Phe17 sits in a loop of our target, the acyl carrier protein of Thermoflexibacter ruber, offering an aromatic ring to a partner. Nearby lies a helical surface of small side chains, including Ser38, Ala42 and Ala45, bordered by acidic ones.

The target sequence: MEQILKEFQKVLTQNFFVKPDAVGYTKSFYEDLKLSESEFVAMIAHTENAFHIQIADNEIPKIRRVRDIVKYINQSQMQ

We began with this helical minibinder: RRREIRAFIRELIEERRDEIAESLGSNDELMRIRHAIFEDVLEEFGITDSGEAKAASKIVMEEYSAAVSELEARAALQ

Predicted starting complex, target first:
Amino acid sequence: MEQILKEFQKVLTQNFFVKPDAVGYTKSFYEDLKLSESEFVAMIAHTENAFHIQIADNEIPKIRRVRDIVKYINQSQMQ
Amino acid sequence: RRREIRAFIRELIEERRDEIAESLGSNDELMRIRHAIFEDVLEEFGITDSGEAKAASKIVMEEYSAAVSELEARAALQ
């Protein structure tokens, strides 16, 4: 979980205008990190590539906070 | 439709080739250009569905990464 969070923070900071110290487990992508809708969707795509996972289209609306995507990554990699 | 999206992305990259080449030393500028290309794709093809947008983003990532790598290799030879 903590290693996944660190790796996800790298994806955000290397590919989006998000400061490293702003990416906390409880931060919201839209409200706290201020991603636009297009940036959010691109973030999902970058995350899928970085972790070699697929996030189903019907699961995307359920991902609102950093913890949501970290949990999804962890669950997907355990299968 | 993917072929059309990829061709359009290649056109955009070629139009901005000098801008990308000048930006090789700045990750922030490379990110800005990549995202601007992605937004242009969404607009050109009228993409509003999140699944289609995600697929389009991956094509942008593929083509842009290849172009940046090629430009970096050319810069190293000069």

Nothing here was measured: the structures were modelled, and every effect on binding is a computational judgement of the modelled interface. Each design edited the best binder so far, which I'll call the template.

## Design 1: positions 28 and 53

We changed aspartate 28 to valine and alanine 53 to methionine, and binding was expected to decrease. Val28 still met the target's Phe17, while Met53, in helix 3, reached beyond target Val41 to Glu37 and Ser38. Binder Arg32 and Phe38 lost contacts, so the extra bulk may have shifted the fit.

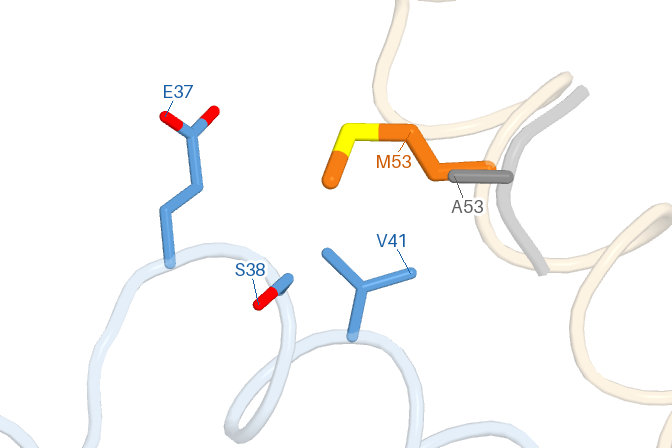
Alanine 53 to methionine by Glu37, Ser38 and Val41, with the old side chain gray, the new orange and target residues blue. Throughout, dashed lines are the polar contacts of just the one model drawn; a bond that most other predictions lack is treated as absent in the text.

## Design 2: position 57

Serine 57 to alanine probably gave an equally good binder. Either side chain only grazed target Ala42 and Ala45, suggesting the hydroxyl added little. We kept the template.

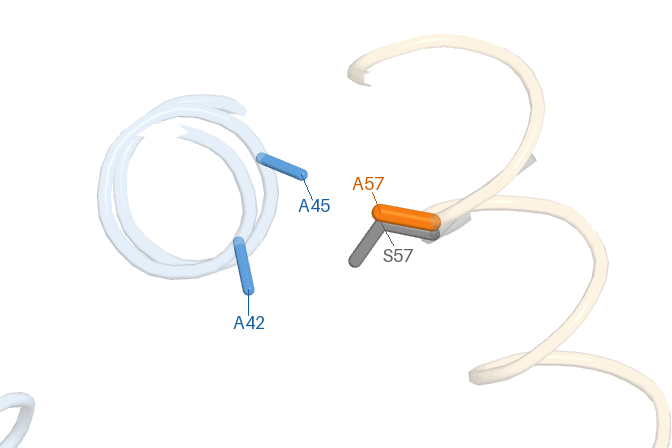
Serine 57 to alanine near target Ala42 and Ala45.

## Design 3: positions 28 and 39

Once we changed aspartate 28 to isoleucine and glutamate 39 to glutamine, the predicted interaction was badly undermined. These helix 2 residues had touched target Phe17 and hydrogen-bonded to Ser38, respectively. The variant couldn't be placed reliably, and we can't apportion blame.

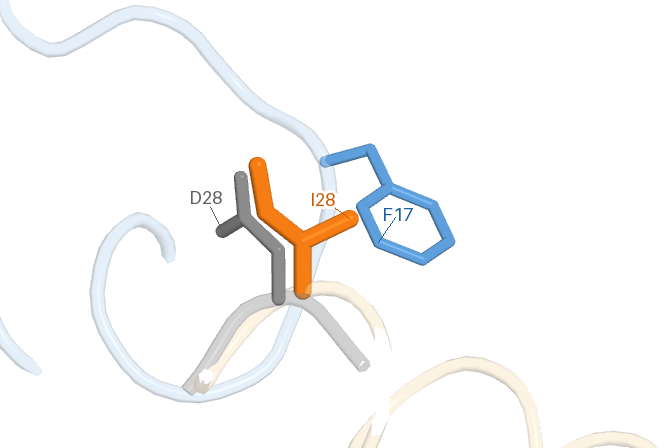
Aspartate 28 to isoleucine by target Phe17.

## Design 4: position 51

With glycine 51 changed to leucine, the binder was predicted to underperform the template. Leucine pressed against target Asp57, which glycine had only brushed, and binder Lys54 lost its salt bridge there. A greasy group probably crowded that charge pair. Binder Ala53 also left target Val41.

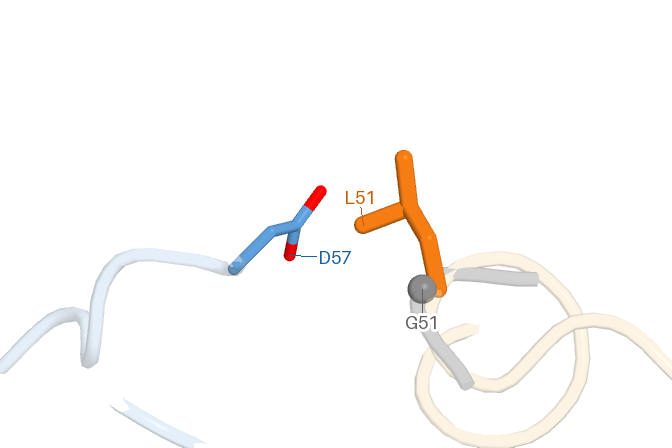
Glycine 51 to leucine by target Asp57.

## Design 5: position 34

Arginine 34 to leucine lost heavily on predicted affinity. The arginine had hydrogen-bonded to the backbone of target Asn15, which leucine's side chain cannot do, and no dependable pose emerged.

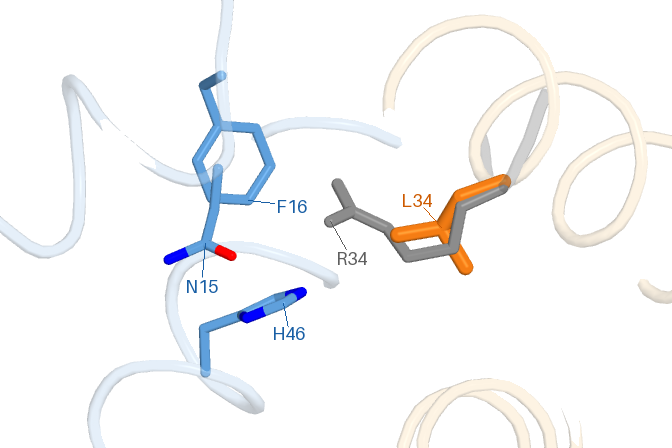
Arginine 34 to leucine, overlaid on the earlier pose, near target Asn15, Phe16 and His46.

## Design 6: positions 27 and 53

After asparagine 27 to aspartate and alanine 53 to leucine, binding was expected to fall sharply. Aspartate, lacking asparagine's hydrogen-bond donor, lost the link to target Gln14's backbone. Leu53 still touched target Val41, but binder His35 came away from Ser38. Either edit could have been responsible.

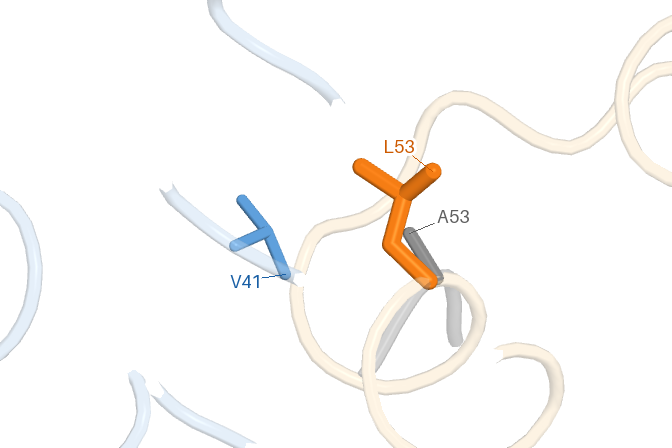
Alanine 53 to leucine by target Val41.

## Design 7: positions 35 and 67

Histidine 35 to methionine, with alanine 67 to valine, probably made a stronger binder. Methionine gave up a hydrogen bond to target Ser38 but lay across Ser38, Glu39 and now Ala42. A flexible nonpolar chain plausibly suited that shallow patch, although Val67, with no steady target contact, may have helped indirectly. This became the template.

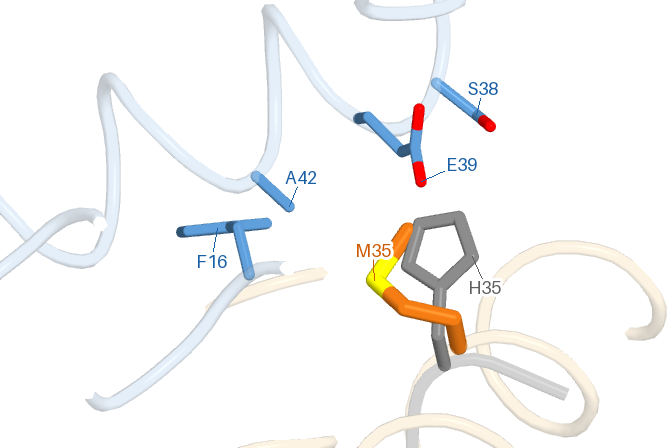
Histidine 35 to methionine among target Phe16, Ser38, Glu39 and Ala42.

## Design 8: position 32

Once arginine 32 became lysine, the predicted interaction was preserved. Both long, positive side chains rested against target Phe17. Binder Arg34 picked up a contact with target His46, without evident benefit, and the template stayed.

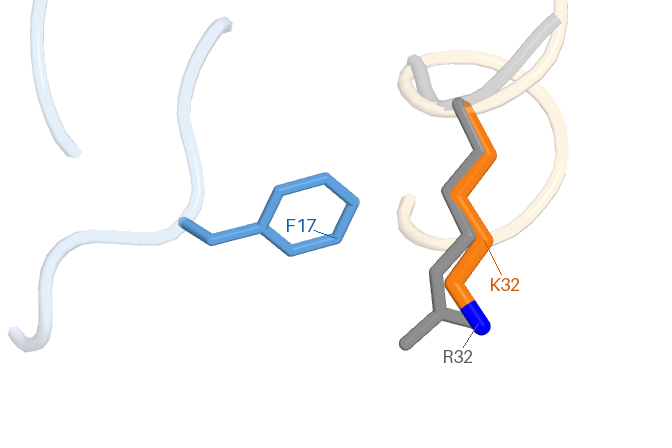
Arginine 32 to lysine by target Phe17.

## Design 9: position 50

With serine 50 changed to arginine, the binder was predicted to match the template. Serine had only skimmed the target; arginine hydrogen-bonded to its Tyr30, formed a salt bridge with Glu37 and leaned on Val41. Perhaps immobilising and desolvating a long side chain cancelled those gains. We kept serine.

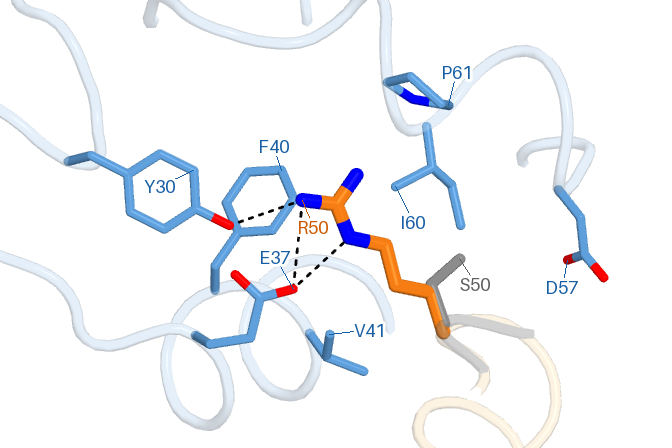
Serine 50 to arginine near target Tyr30, Glu37 and Val41.

## Design 10: positions 35 and 61

Methionine 35 to tyrosine, with methionine 61 to histidine, lost badly on predicted affinity. Met35 had covered the patch around target Ala42, and Met61 had lain against Ala45, His46 and Asn49. Rigid rings may fit these surfaces poorly, but there was no trustworthy pose to inspect.

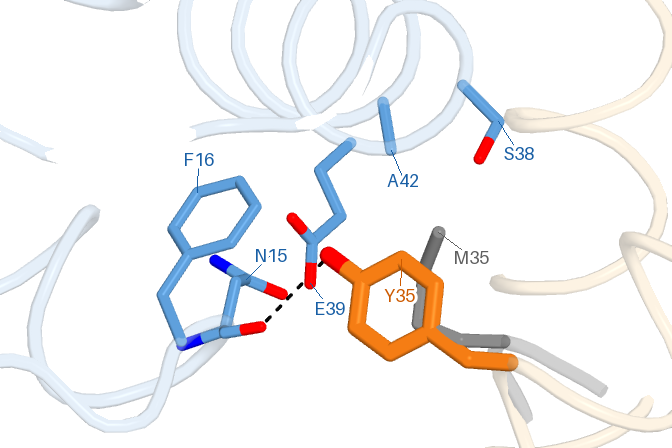
Methionine 35 to tyrosine near target Ser38, Glu39 and Ala42.

## Design 11: position 34

We made arginine 34 to leucine on the current template, and binding was expected to drop steeply. Leucine merely brushed target His46, the hydrogen bond to Asn15 was gone, and binder Met61 lost target Asn49. Two templates now suggested that this position needed a long hydrogen-bond donor.

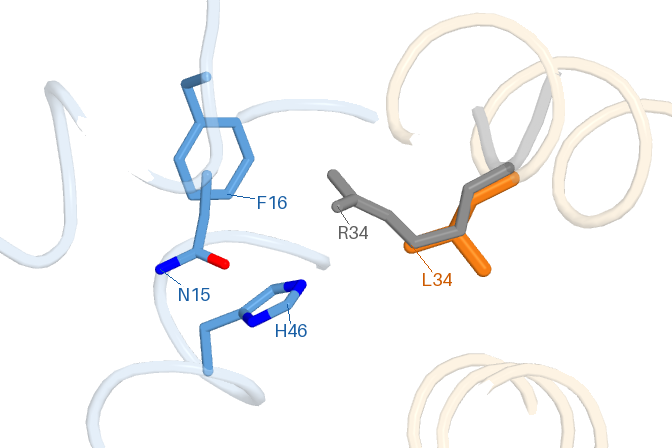
Arginine 34 to leucine near target Asn15, Phe16 and His46.

## Design 12: position 54

Lysine 54 to phenylalanine was probably a far weaker binder. Lysine had run along target Ile44, Ala45 and Ile60, formed salt bridges with Glu48 and Asp57, and hydrogen-bonded to the Ile55 backbone. Phenylalanine could supply none of those polar links, and its placement was uncertain.

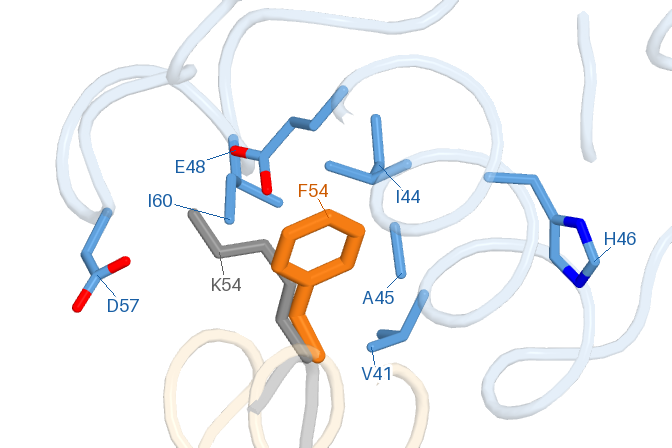
Lysine 54 to phenylalanine, overlaid on the earlier pose, near target Glu48 and Asp57.

## Design 13: position 31

Once methionine 31 became valine, the predicted interaction was strengthened. Valine touched the same target residues, Asn15, Phe16 and Phe17, while binder Arg34 gained target His46 and binder Ser57 gained Ala42. The shorter side chain may have let the helices settle closer. We carried it forward.

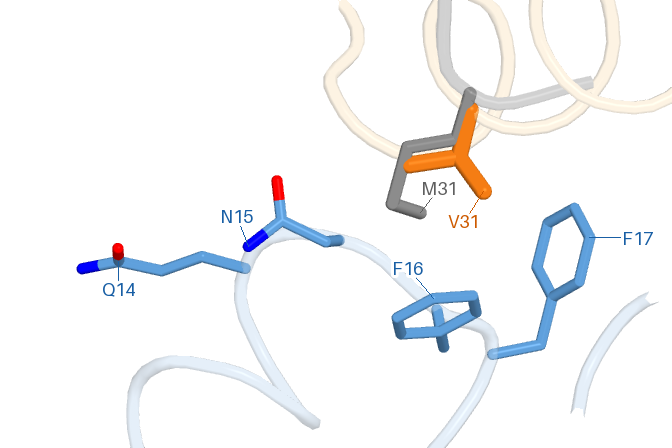
Methionine 31 to valine by target Asn15, Phe16 and Phe17.

## Design 14: positions 31 and 39

With valine 31 to histidine and glutamate 39 to leucine, the binder was predicted to fall far short of the template. The pair put a polar ring where valine had met the target's phenylalanines and removed the group that hydrogen-bonded to Ser38. With no reliable pose, both remained suspects.

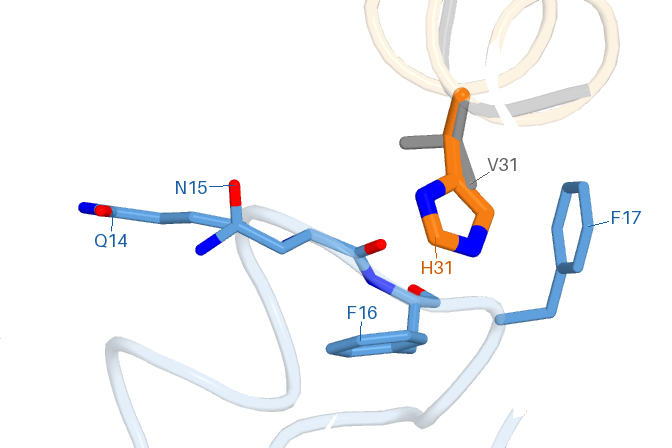
Valine 31 to histidine, overlaid on the earlier pose, near target Phe16 and Phe17.

## Design 15: positions 34 and 35

Arginine 34 to lysine, with methionine 35 to glutamine, lost on predicted affinity. Lysine hydrogen-bonded to target Asn15 and His46. Glutamine hydrogen-bonded to Ser38 but gave up Ala42, resembling the original histidine. Nonpolar coverage may matter more than that bond, though the edits weren't separated.

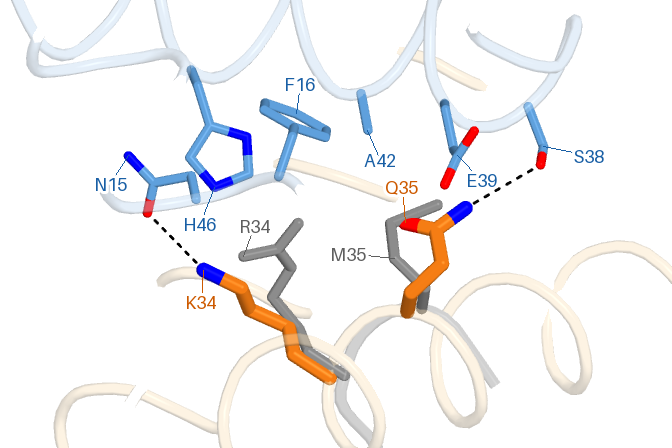
Arginine 34 to lysine and methionine 35 to glutamine near target Asn15, Ser38, Ala42 and His46.

## Design 16: positions 34 and 38

After arginine 34 to tyrosine and phenylalanine 38 to serine, binding was expected to decrease greatly. The binder gave up both the arginine that reached target Asn15 and the ring covering target Ser38 and Ala42. Either loss might explain why no convincing complex emerged.

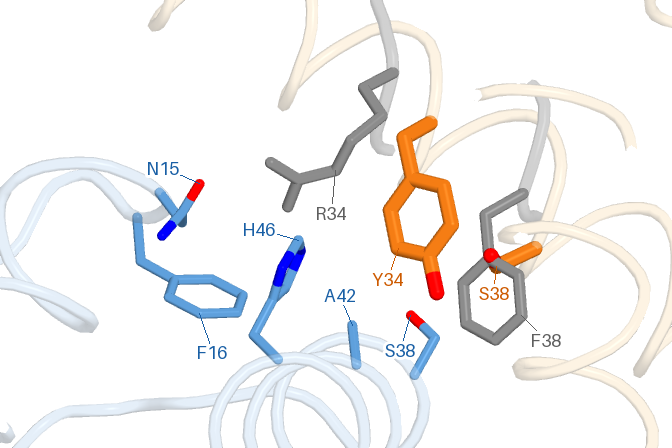
Arginine 34 to tyrosine and phenylalanine 38 to serine near target Asn15, Ser38 and Ala42.

## Design 17: positions 1 and 50

Arginine 1 to methionine, with serine 50 to alanine, was probably the stronger binder. Position 1 made no steady target contact, Ala50 only grazed target Val41, and binder Ser57 lost Ala42. The contacts don't explain the gain, though alanine may have steadied helix 3. Both edits entered the template.

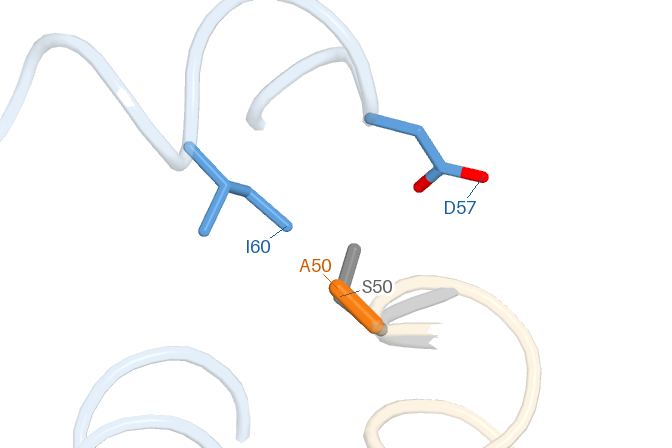
Serine 50 to alanine near target Asp57 and Ile60.

## Design 18: position 54

Once lysine 54 became glutamate, the predicted interaction was severely undermined. A negative charge replaced the partner of target Glu48 and Asp57, and the pose became uncertain. Together with the phenylalanine result, this argued for a positive charge here.

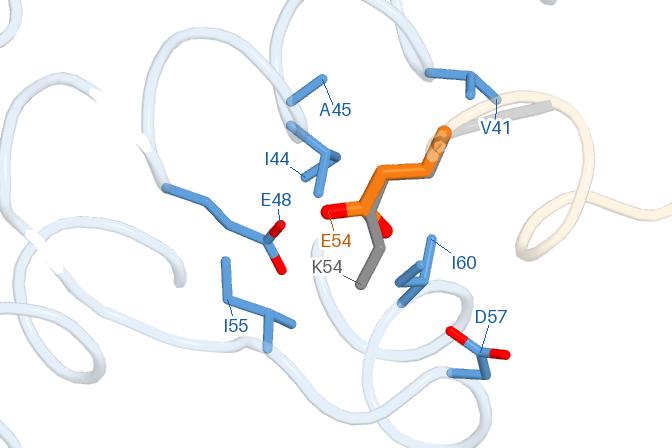
Lysine 54 to glutamate, overlaid on the earlier pose, near target Glu48 and Asp57.

## Design 19: position 61

With methionine 61 changed to histidine, the binder was predicted to underperform the template. Histidine kept target His46 but lost Ala45 and Asn49, and binder Arg34 slipped off His46. Methionine's flexible reach apparently covered this surface better.

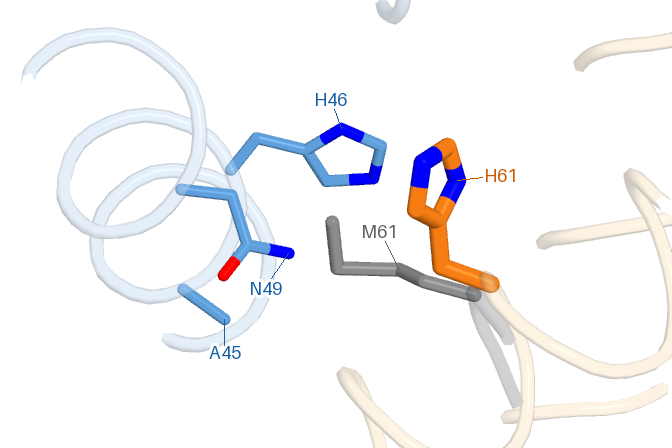
Methionine 61 to histidine near target Ala45, His46 and Asn49.

## What the predictions favored

The best binder was design 17, predicted to bind far better than the start, with a confidently modelled interface. It carried Met1, Val31, Met35, Ala50 and Val67.

Its sequence: MRREIRAFIRELIEERRDEIAESLGSNDELVRIRMAIFEDVLEEFGITDAGEAKAASKIVMEEYSAVVSELEARAALQ

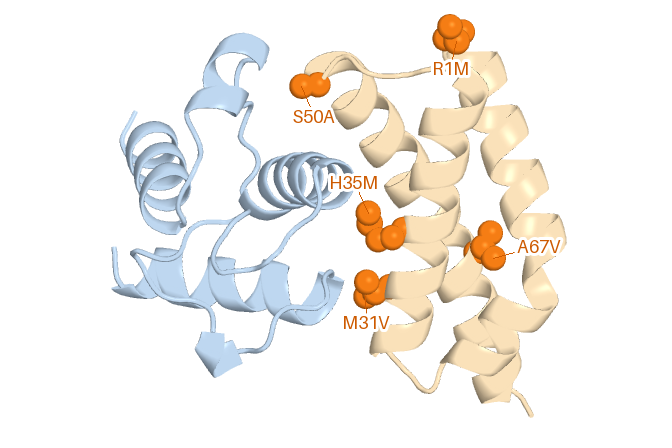
The final complex, target pale blue and binder pale orange, with side chains changed from the start as orange spheres.

So what did this target want? The predictions favored two positive anchors on the binder: Lys54 between target Glu48 and Asp57, and Arg34 reaching the Asn15 backbone. Around them they favored nonpolar side chains: compact Val31 against the phenylalanine loop, Met35 and Phe38 over Ala42, and Met61 across Ala45, His46 and Asn49. Binder Asn27 and Glu39 supplied hydrogen bonds that seemed worth keeping, though neither they nor Phe38 were edited alone.

The predictions argued against nonpolar or acidic replacements for Lys54, leucine at 34, histidine at 61, and bulk at 51 or, less certainly, 53. Binder positions 32, 50 and 57 tolerated the changes tried, and extra contacts alone did not ensure better predicted binding.